# An antibody Fv against an Lsr2 family protein

Near the end of a helix in this Lsr2 family protein from Microbacteriaceae sits an aspartate that both chains of the starting antibody reach toward. Around it lie more acidic residues, a loop carrying histidine and lysine, and the leucines of another helix. Every structure and outcome here is computed, with nothing measured in the laboratory.

Target: MAKKTTTQLVDDLDGTVLDEDGTTVSFSVDGTDYEIDLGAEHADELREAFAPYIAAGRKADRGRRGPAPRPLSKAATSGDAAERSEARDWLRDDGHKVGVRGRISAELMALFRNR

Starting Fv: VH: EVQLVQSGAEVKKPGASVKVSCKASGYTIEEHTHYWVRQAPGQGLEWIGEIDKLVSELNFNEKFKSRATLTVDTSTSTAYLELSSLRSEDTAVYYCARAGKDAYWGQGTLVTVSS VL: DIQMTQSPSSLSASVGDRVTITCKASQNVYSWVAWFQQKPGKAPKGLIRSSSKLQSGVPSRFSGSGSGTDFTLTISSLQPEDFATYYCQQNYGDTDTFGQGTKVEIK

In silico complex, binder last:
């Protein structure tokens, strides 16, 4: 049987099925990386919870010594998530049932990128 | 011009199988999801299932899952529905359709199942 | 399965009337609802995809709206050629489902 993978975006905190304003937020704690799917309000709450620590903290630059490494920006991370989100919308609009999160097959990404 | 042209009407006895063809032109058949819908006389539309050939994904209405087979032959640009173990209640017009930004439908194939 | 419930089942209206057909999903389907028109003896024709996006060649008197569970097809000024049965379809879930149809009759 061919396998159909369809994933609804669900807020990981309360199980609410999310509409188009849901997002995947990446964060790290003590070197361990996490991803969480959240509605807009929960995403804002997460960012607000980190705000005092970000304000008091220092940005860490973990590059090699030498020419200053390009820091990984939130825009670059958001760019990858933004590309996947745009691809999901476009692919669904074009009739492919992609999940609301997770990986998109290389074949489908190629279809999107060659659009 | 996108077109879907289906095979002609069929008359079958209960217990037989039918295979309806759907010839696609004007596009690359494996780049789009195709789905099948039937309509019994005087009744509404009933979704049978879909095939996304690009990623080898199939989804079926549970009602038909054990009896329906969906295929796409890329060399002939033709989608197929095969329905086995036919019953009189399978008498209907069968449509193929291409999903996407514009939906396209075949002209329909009447399948009559009678003793 | 996600059920789609259309209302009304049928209606009669005059040329020039504004016609509204509604469709309710049994669970959140986001914006992944399409609308189709079917005339007697013909294949369905796509009108609206993704709740509100008009398909090519469809007259601008047709419009769609809604998200979540409640969806509406509107014909702003009914024409004689709009006599048909209209279906909504959700294509969010693994299985698609159609509403039961709304027959629009011209008085």
């Amino acid at each position: 049987m061919a396998k159909k993978t369809t994933t609804q975006l669900v807020d990981d905190l309360d199980g609410t099925v999310l509409d188009e304003d849901g997002t995947t937020v990446s964060f790290s704690v003590d070197g361990t990386d996490y991803e969480i799917d959240l509605g807009a309000e929960h995403a804002d709450e997460l960012r607000e919870a980190f705000a005092p620590y970000i304000a008091a903290g220092r940005k860490a630059d973990r590059g090699r010594r030498g020419p200053a490494p390009r820091p990984l920006s939130k825009a670059a991370t958001s760019g990858d998530a933004a590309e996947r989100s745009e691809a999901r919308d476009w692919l669904r609009d074009d009739g492919h049932k992609v999940g609301v999160r997770g990986r998109i097959s290389a074949e489908l990404m190629a279809l999107f990128r060659n659009r | 011009e996108v077109q879907l042209v289906q095979s002609g009407a069929e008359v079958k006895k209960p217990g037989a199988s039918v295979k309806v063809s759907c010839k696609a032109s004007g596009y690359t058949i494996e780049e789009h999801t195709h789905y099948w819908v039937r309509q019994a006389p005087g009744q509404g539309l009933e979704w049978i299932g879909e095939i996304d050939k690009l990623v080898s994904e199939l989804n079926f209405n549970e009602k038909f899952k054990s009896r329906a087979t969906l295929t796409v032959d890329t060399s002939t640009s033709t989608a197929y529905l095969e329905l086995s173990s036919l019953r009189s209640e399978d008498t209907a017009v069968y449509y193929c359709a291409r999903a996407g930004k514009d939906a396209y439908w075949g002209q329909g194939t009447l399948v009559t199942v009678s003793s | 399965d996600i059920q789609m419930t259309q209302s009304p089942s049928s209606l009669s209206a005059s040329v020039g009337d504004r016609v509204t057909i509604t469709c309710k999903a049994s669970q959140n389907v986001y914006s992944w609802v399409a609308w189709f028109q079917q005339k007697p003896g013909k294949a369905p024709k796509g009108l609206i995809r993704s709740s509100s996006k008009l398909q090519s060649g469809v007259p601008s008197r047709f419009s769609g709206s809604g998200s979540g569970t409640d969806f509406t097809l509107t014909i702003s000024s009914l024409q004689p050629e709009d006599f048909a049965t209209y279906y909504c379809q959700q294509n969010y879930g693994d299985t698609d489902t159609f509403g039961q149809g709304t027959k629009v009759e011209i008085k």

Numbering runs sequentially along each chain. Binder residues are marked VH or VL, and unmarked residues belong to the target. The aspartate is D93, which forms salt bridges with VH K101, VL R49 and VL K53. Each trial alters the running best, initially the starting Fv, and is compared with it.

## The acidic helix and its neighbors

Trial 1 makes VL S31K/Y92F, and predicted affinity rises sharply. In CDR-L1, the serine has no steady contact, whereas the longer, positively charged lysine forms a salt bridge with D89. In CDR-L3, phenylalanine keeps the tyrosine's backbone hydrogen bond to R92 and adds packing against R92 and V100. VL W32 also gains contact with D89 and D93. Charge pairing and closer packing may both contribute, and this design becomes the running best.

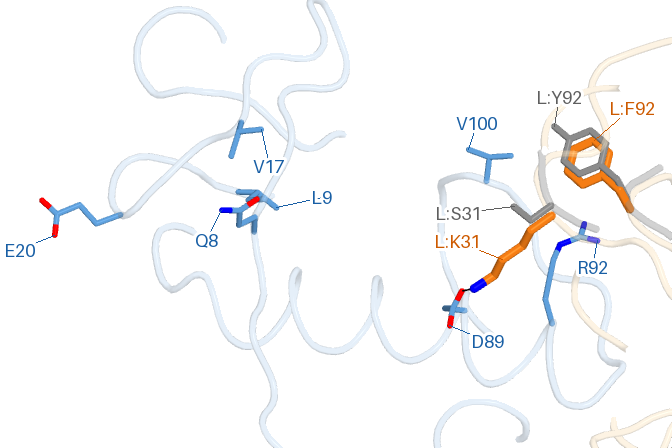
VL S31K/Y92F near D89, R92 and V100, with old side chains in gray, new ones in orange and target residues in blue. Dashes in these pictures mark polar contacts in a single prediction; a bond that most other predictions lack is treated as absent in the text.

Trial 2, VH G100H/K101Y in CDR-H3, is predicted to be strongly deleterious. The glycine only grazes D93, D94 and G95, but the lysine pairs with both aspartates and hydrogen-bonds to the W90 backbone. The variant has no reliable pose, so lost charge and added bulk are only plausible explanations.

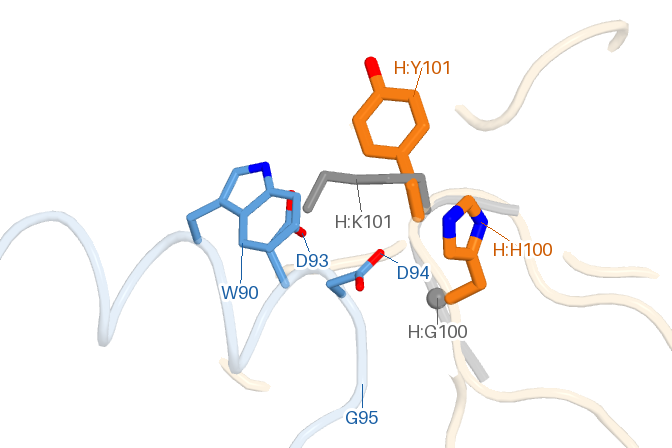
VH G100H/K101Y with W90, D93, D94 and G95.

Trial 3 combines VH D52G/V55M/K101S with VL R49Y and is expected to hurt badly. In the running best, VH D52 hydrogen-bonds to H96 and VH V55 rests on L108, while VH K101 and the framework residue VL R49 pair with D93. The variant cannot be placed with confidence. Stripping positive charge from around D93 is a likely cause, though the CDR-H2 changes may add to it.

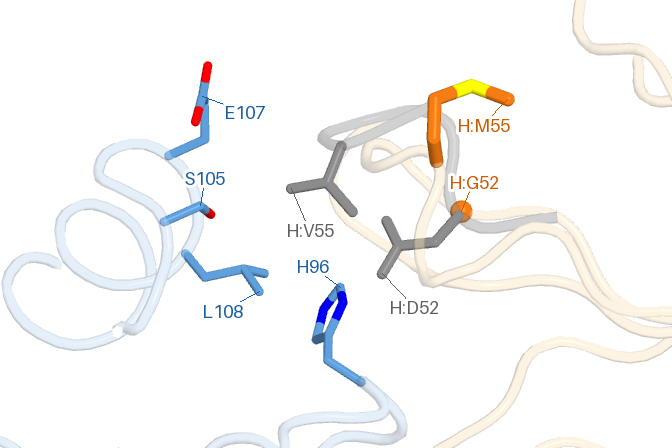
VH D52G/V55M laid onto the earlier pose, beside H96, E107 and L108.

With VL K31Y/N91Q in trial 4, predicted affinity falls steeply. Tyrosine cannot replace the lysine's salt bridge to D89, and the longer glutamine might disturb the CDR-L3 backbone where VL N91 bonds to R92. No dependable pose emerges to test either idea.

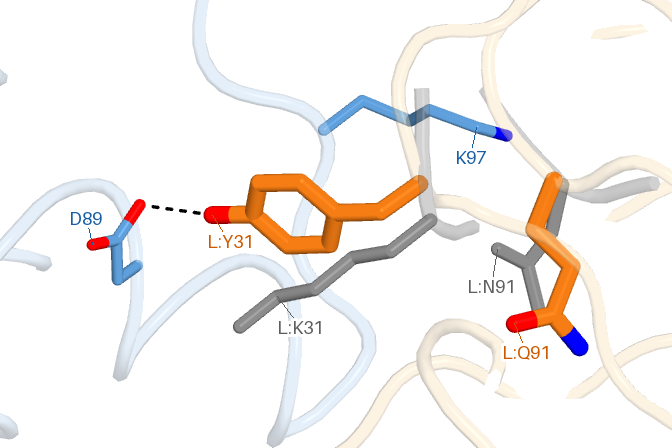
VL K31Y/N91Q with D89 and K97.

Trial 5, VH K101R with VL G93S, is predicted to be neutral. Arginine preserves the lysine's salt bridges and its bond to W90, adding packing on D94 and a backbone hydrogen bond with D93. Serine keeps the glycine's backbone bond to K97. These extra contacts bring no clear advantage, and the running best stays.

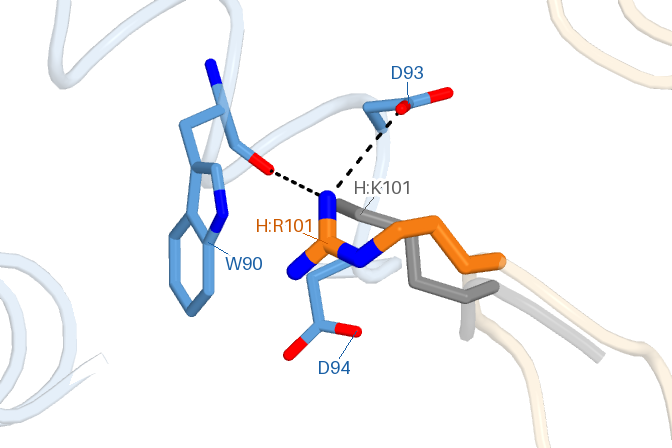
VH K101R with W90, D93 and D94.

Trial 6 makes VH H32V and VL R49L, which together are expected to hurt. In CDR-H1, valine packs against D94, which the histidine only brushes. Leucine still touches D93 but cannot form the arginine's salt bridge, and VH K101 loses its own bridge to D93 as well. Added packing elsewhere seems a poor exchange for these charge pairs.

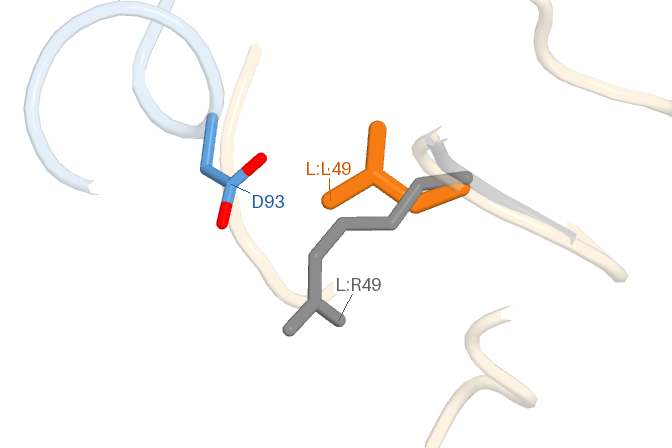
VL R49L beside D93, with the old binder laid onto the new pose.

Trial 7 pairs VH L54K with VL G93Q and is predicted to be severely deleterious. The CDR-H2 leucine lies against E107 and L111, and the glycine bonds to K97 through its backbone. Lysine could in principle pair with E107, but it is a poorer partner for L111, and glutamine may crowd CDR-L3. Without a trustworthy pose, the cause remains open.

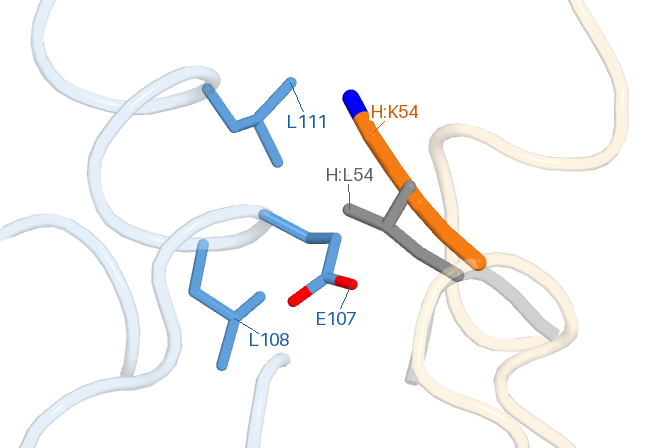
VH L54K laid onto the earlier pose, near E107, L108 and L111.

In trial 8, VH G100T with VL R49H, predicted affinity drops a long way. Threonine packs on D93, which the glycine only skims. Histidine also touches D93, but it is shorter than arginine and mostly uncharged, and the salt bridge disappears. VH K101 loses its bridge to D93 and its bond to W90, suggesting that the damage spreads to neighboring contacts.

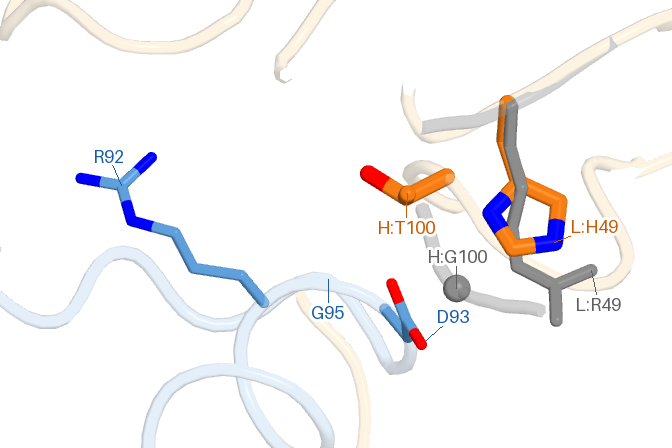
VH G100T and VL R49H near R92, D93 and G95, with the old binder laid onto the new pose.

Trial 9, VH V55T with VL K53H, is predicted to be deleterious. Threonine stays against L108, though it offers that greasy side chain a hydroxyl in place of a methyl group. In CDR-L2, the lysine's salt bridge to D93 gives way to a histidine with no steady contact. The lost bridge is the more obvious suspect, but the changes are not separated.

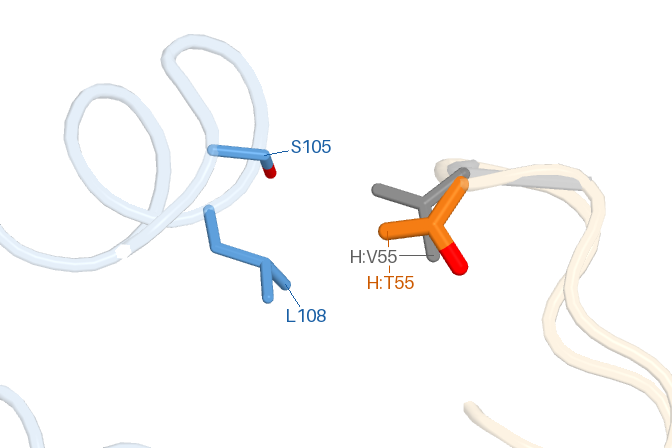
VH V55T near S105 and L108, with the old binder laid onto the new pose.

Trial 10 makes VH H32K/K101R/D102G and VL G93S, and is predicted to be beneficial. VH K32 forms a salt bridge with D94, which the histidine hardly reaches. VH R101 retains the lysine's interactions and engages D94 more closely, while VL S93 keeps the backbone bond to K97. Neither residue at VH 102 makes steady contact, although removing an acid near this acidic helix could be favorable. Since VH K101R with VL G93S is neutral in trial 5, the gain probably involves VH H32K, VH D102G or both. All four changes pass into the running best.

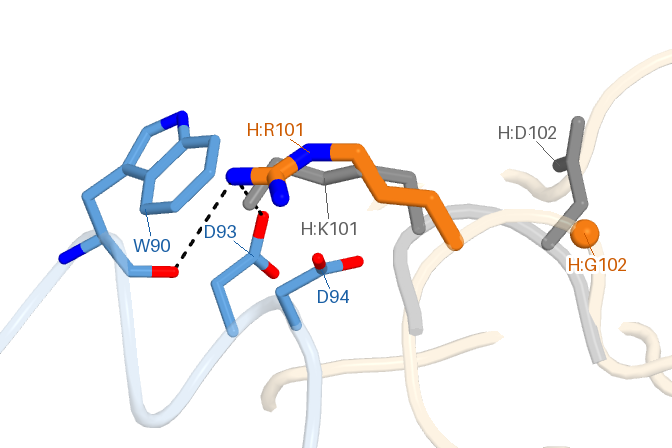
VH K101R/D102G near W90, D93 and D94, with the old binder laid onto the new pose.

## The H96–K97 loop and the surfaces beside it

Trial 11, VH K53A with VL D94N, leaves predicted affinity about level. VH 53 has no steady contact as either residue. In CDR-L3, asparagine gives up the aspartate's backbone bond to K97 and only grazes K3 and K97 as the pose shifts. That bond appears dispensable, but the running best is unchanged.

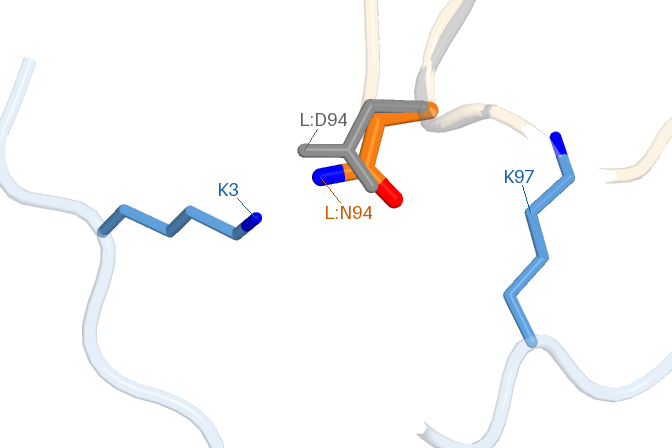
VL D94N near K3 and K97, with the old binder laid onto the new pose.

For trial 12, VH V55I with VL S93G, the prediction is neutral. The pose moves, yet isoleucine rests on L108 as valine does, and glycine keeps the serine's bond to K97, which needs only the backbone. These conservative changes seem tolerated, and neither is carried forward.

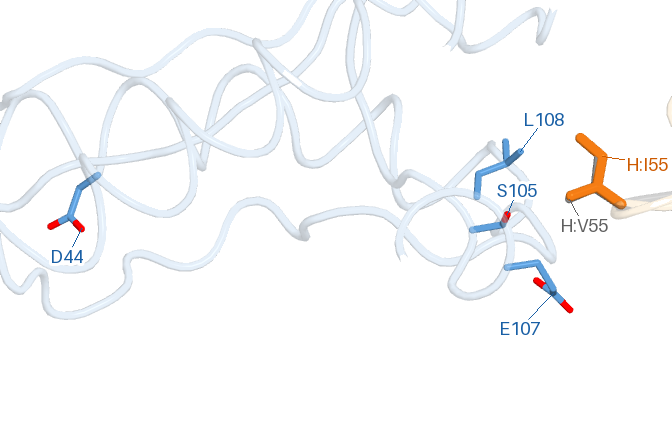
VH V55I with S105, E107 and L108.

Trial 13 introduces VH E57W and VL S93D, and predicted affinity falls. In CDR-H2, tryptophan packs on K97, which the glutamate scarcely meets. The new aspartate keeps the serine's backbone bond to K97, while neighboring VL D94 loses its own. Because that bond also disappears without penalty in trial 11, the contacts do not readily explain the decline.

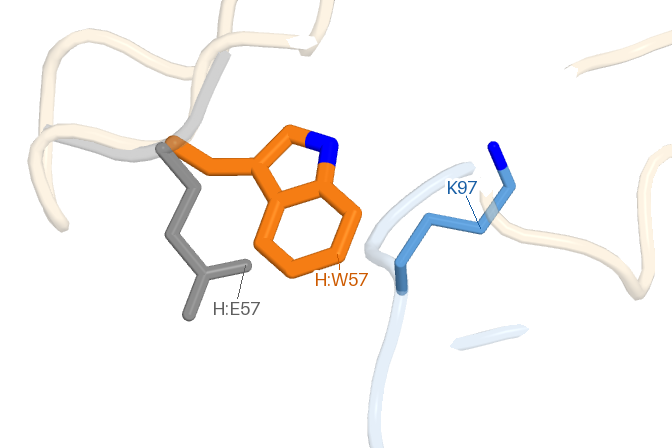
VH E57W beside K97.

Trial 14, VH K32R/D52L/E57L with VL F92Y, is expected to make little difference. VH R32 keeps the bridge to D94, and VL Y92 matches the phenylalanine's contacts with R92 and V100. VH L52 packs on H96 where the aspartate forms a hydrogen bond, and in the shifted pose VH T33 bonds to H96 instead of G95. VH L57, like the glutamate, only skims K97. Gains and losses may cancel, and the running best stands.

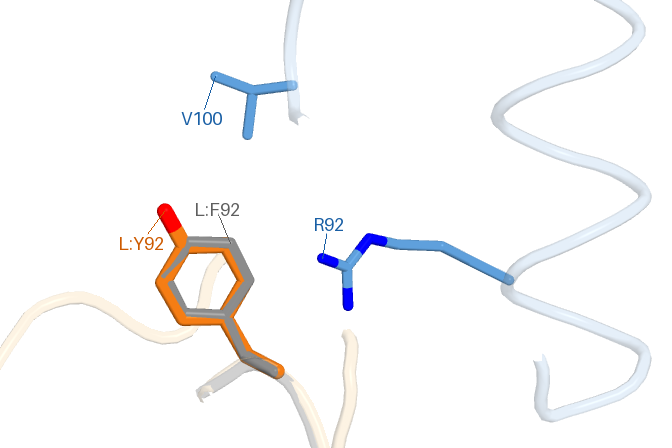
VL F92Y with R92 and V100, with the old binder laid onto the new pose.

Trial 15 combines VH E50I/N59Q/A99R with VL Y30T and is expected to hurt greatly. Isoleucine removes the VH E50 salt bridge to K97, and glutamine loses the faint touch of VH N59 on that lysine. Replacing the small CDR-H3 alanine, arginine bonds to the G95 backbone but brings positive charge close to K97. Threonine loses the packing of VL Y30 on V100, and the pose shifts. Exchanging attraction for repulsion at K97 probably contributes, so positive charge is unlikely to suit the whole site.

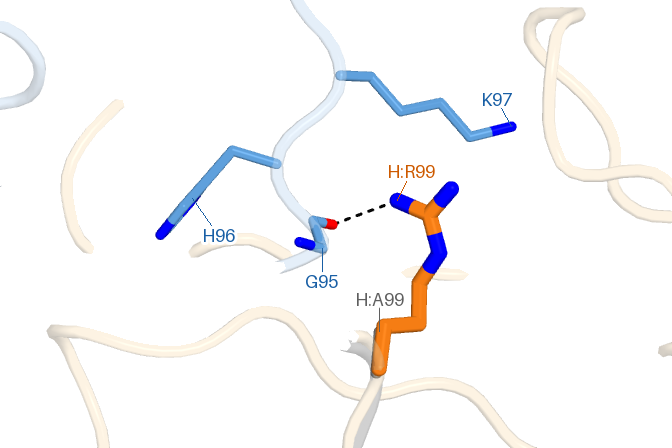
VH A99R near G95, H96 and K97, with the old binder laid onto the new pose.

Trial 16, VH D52L/E57Q, is expected to help. Leucine again trades a hydrogen bond for packing on H96, and glutamine, whose amide can donate a hydrogen bond as glutamate cannot, bonds to the K97 backbone. The pose shifts, VH T33 switches from G95 to H96, and VH V55 reaches E107, while VH E31 and VL D94 lose their backbone bonds. The neutral trial 14 also contains VH D52L, hinting that the glutamine matters, though other differences prevent a clean comparison. Both changes join the running best.

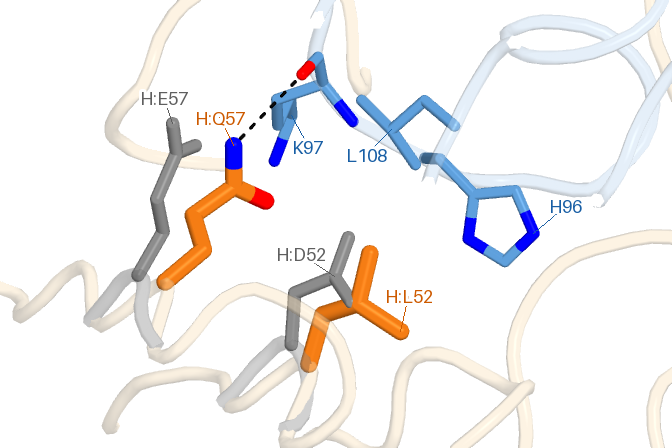
VH D52L/E57Q with H96, K97 and L108.

## CDR-H3 and the VL framework

Trial 17 makes VH G100Y and VL R49L, and predicted affinity falls heavily. Tyrosine packs on G95, which the glycine only brushes, while leucine touches D93 without the arginine's salt bridge. VH R101 loses its backbone bond to D94, VL W32 its packing on D93 and VL F92 its packing on R92. Crowding and lost charge may together loosen the fit along the helix.

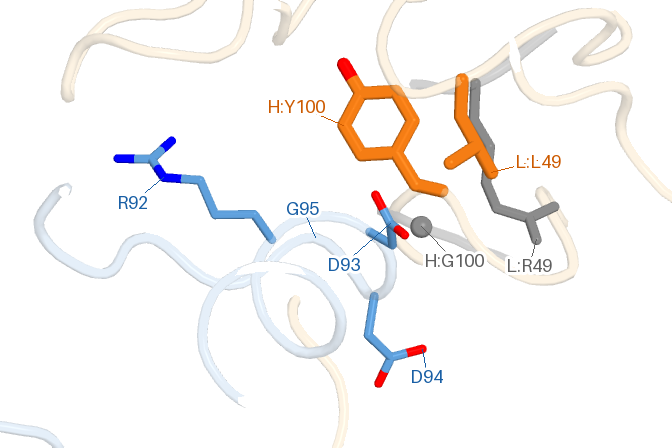
VH G100Y and VL R49L with R92, D93, D94 and G95.

## The whole interface

The best design overall comes from trial 16. It carries VH H32K/D52L/E57Q/K101R/D102G and VL S31K/Y92F/G93S, has a confidently modelled interface, and is predicted to bind far better than the starting Fv.

Final Fv: VH: EVQLVQSGAEVKKPGASVKVSCKASGYTIEEKTHYWVRQAPGQGLEWIGEILKLVSQLNFNEKFKSRATLTVDTSTSTAYLELSSLRSEDTAVYYCARAGRGAYWGQGTLVTVSS VL: DIQMTQSPSSLSASVGDRVTITCKASQNVYKWVAWFQQKPGKAPKGLIRSSSKLQSGVPSRFSGSGSGTDFTLTISSLQPEDFATYYCQQNFSDTDTFGQGTKVEIK

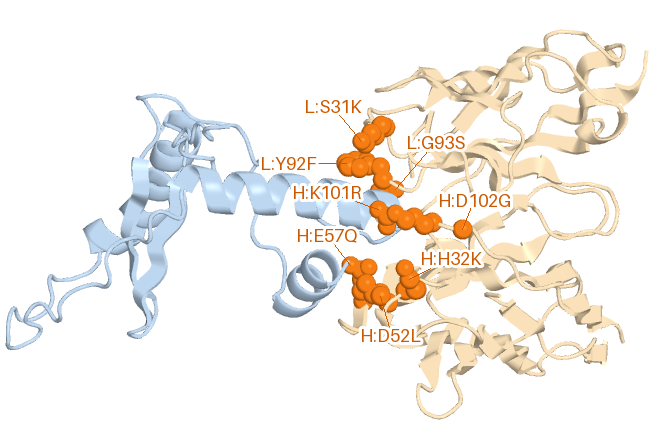
The final complex, with the target in pale blue, the binder in pale orange and side chains that differ from the start as orange spheres.

The predictions favor long, positively charged side chains facing the acidic helix: VL K31 for D89, VL R49 and VL K53 for D93, lysine or arginine at VH 32 for D94, and either at VH 101 to span D93 and D94. At K97 the preference reverses, with VH E50 and VL D96 supplying negative charge and VH Q57 bonding to the backbone.

Around these charge pairs, the models favor aromatic rings at VL 30, VL 32 and VL 92 against V100 and R92, and aliphatic side chains at VH 52, VH 54 and VH 55 against H96, L111 and L108. Glycine or serine suffices at VL 93.

Since every trial combines changes, the cautions rest on patterns. The predictions argue against removing positive charge around D93, enlarging VH G100, or placing a basic side chain next to K97.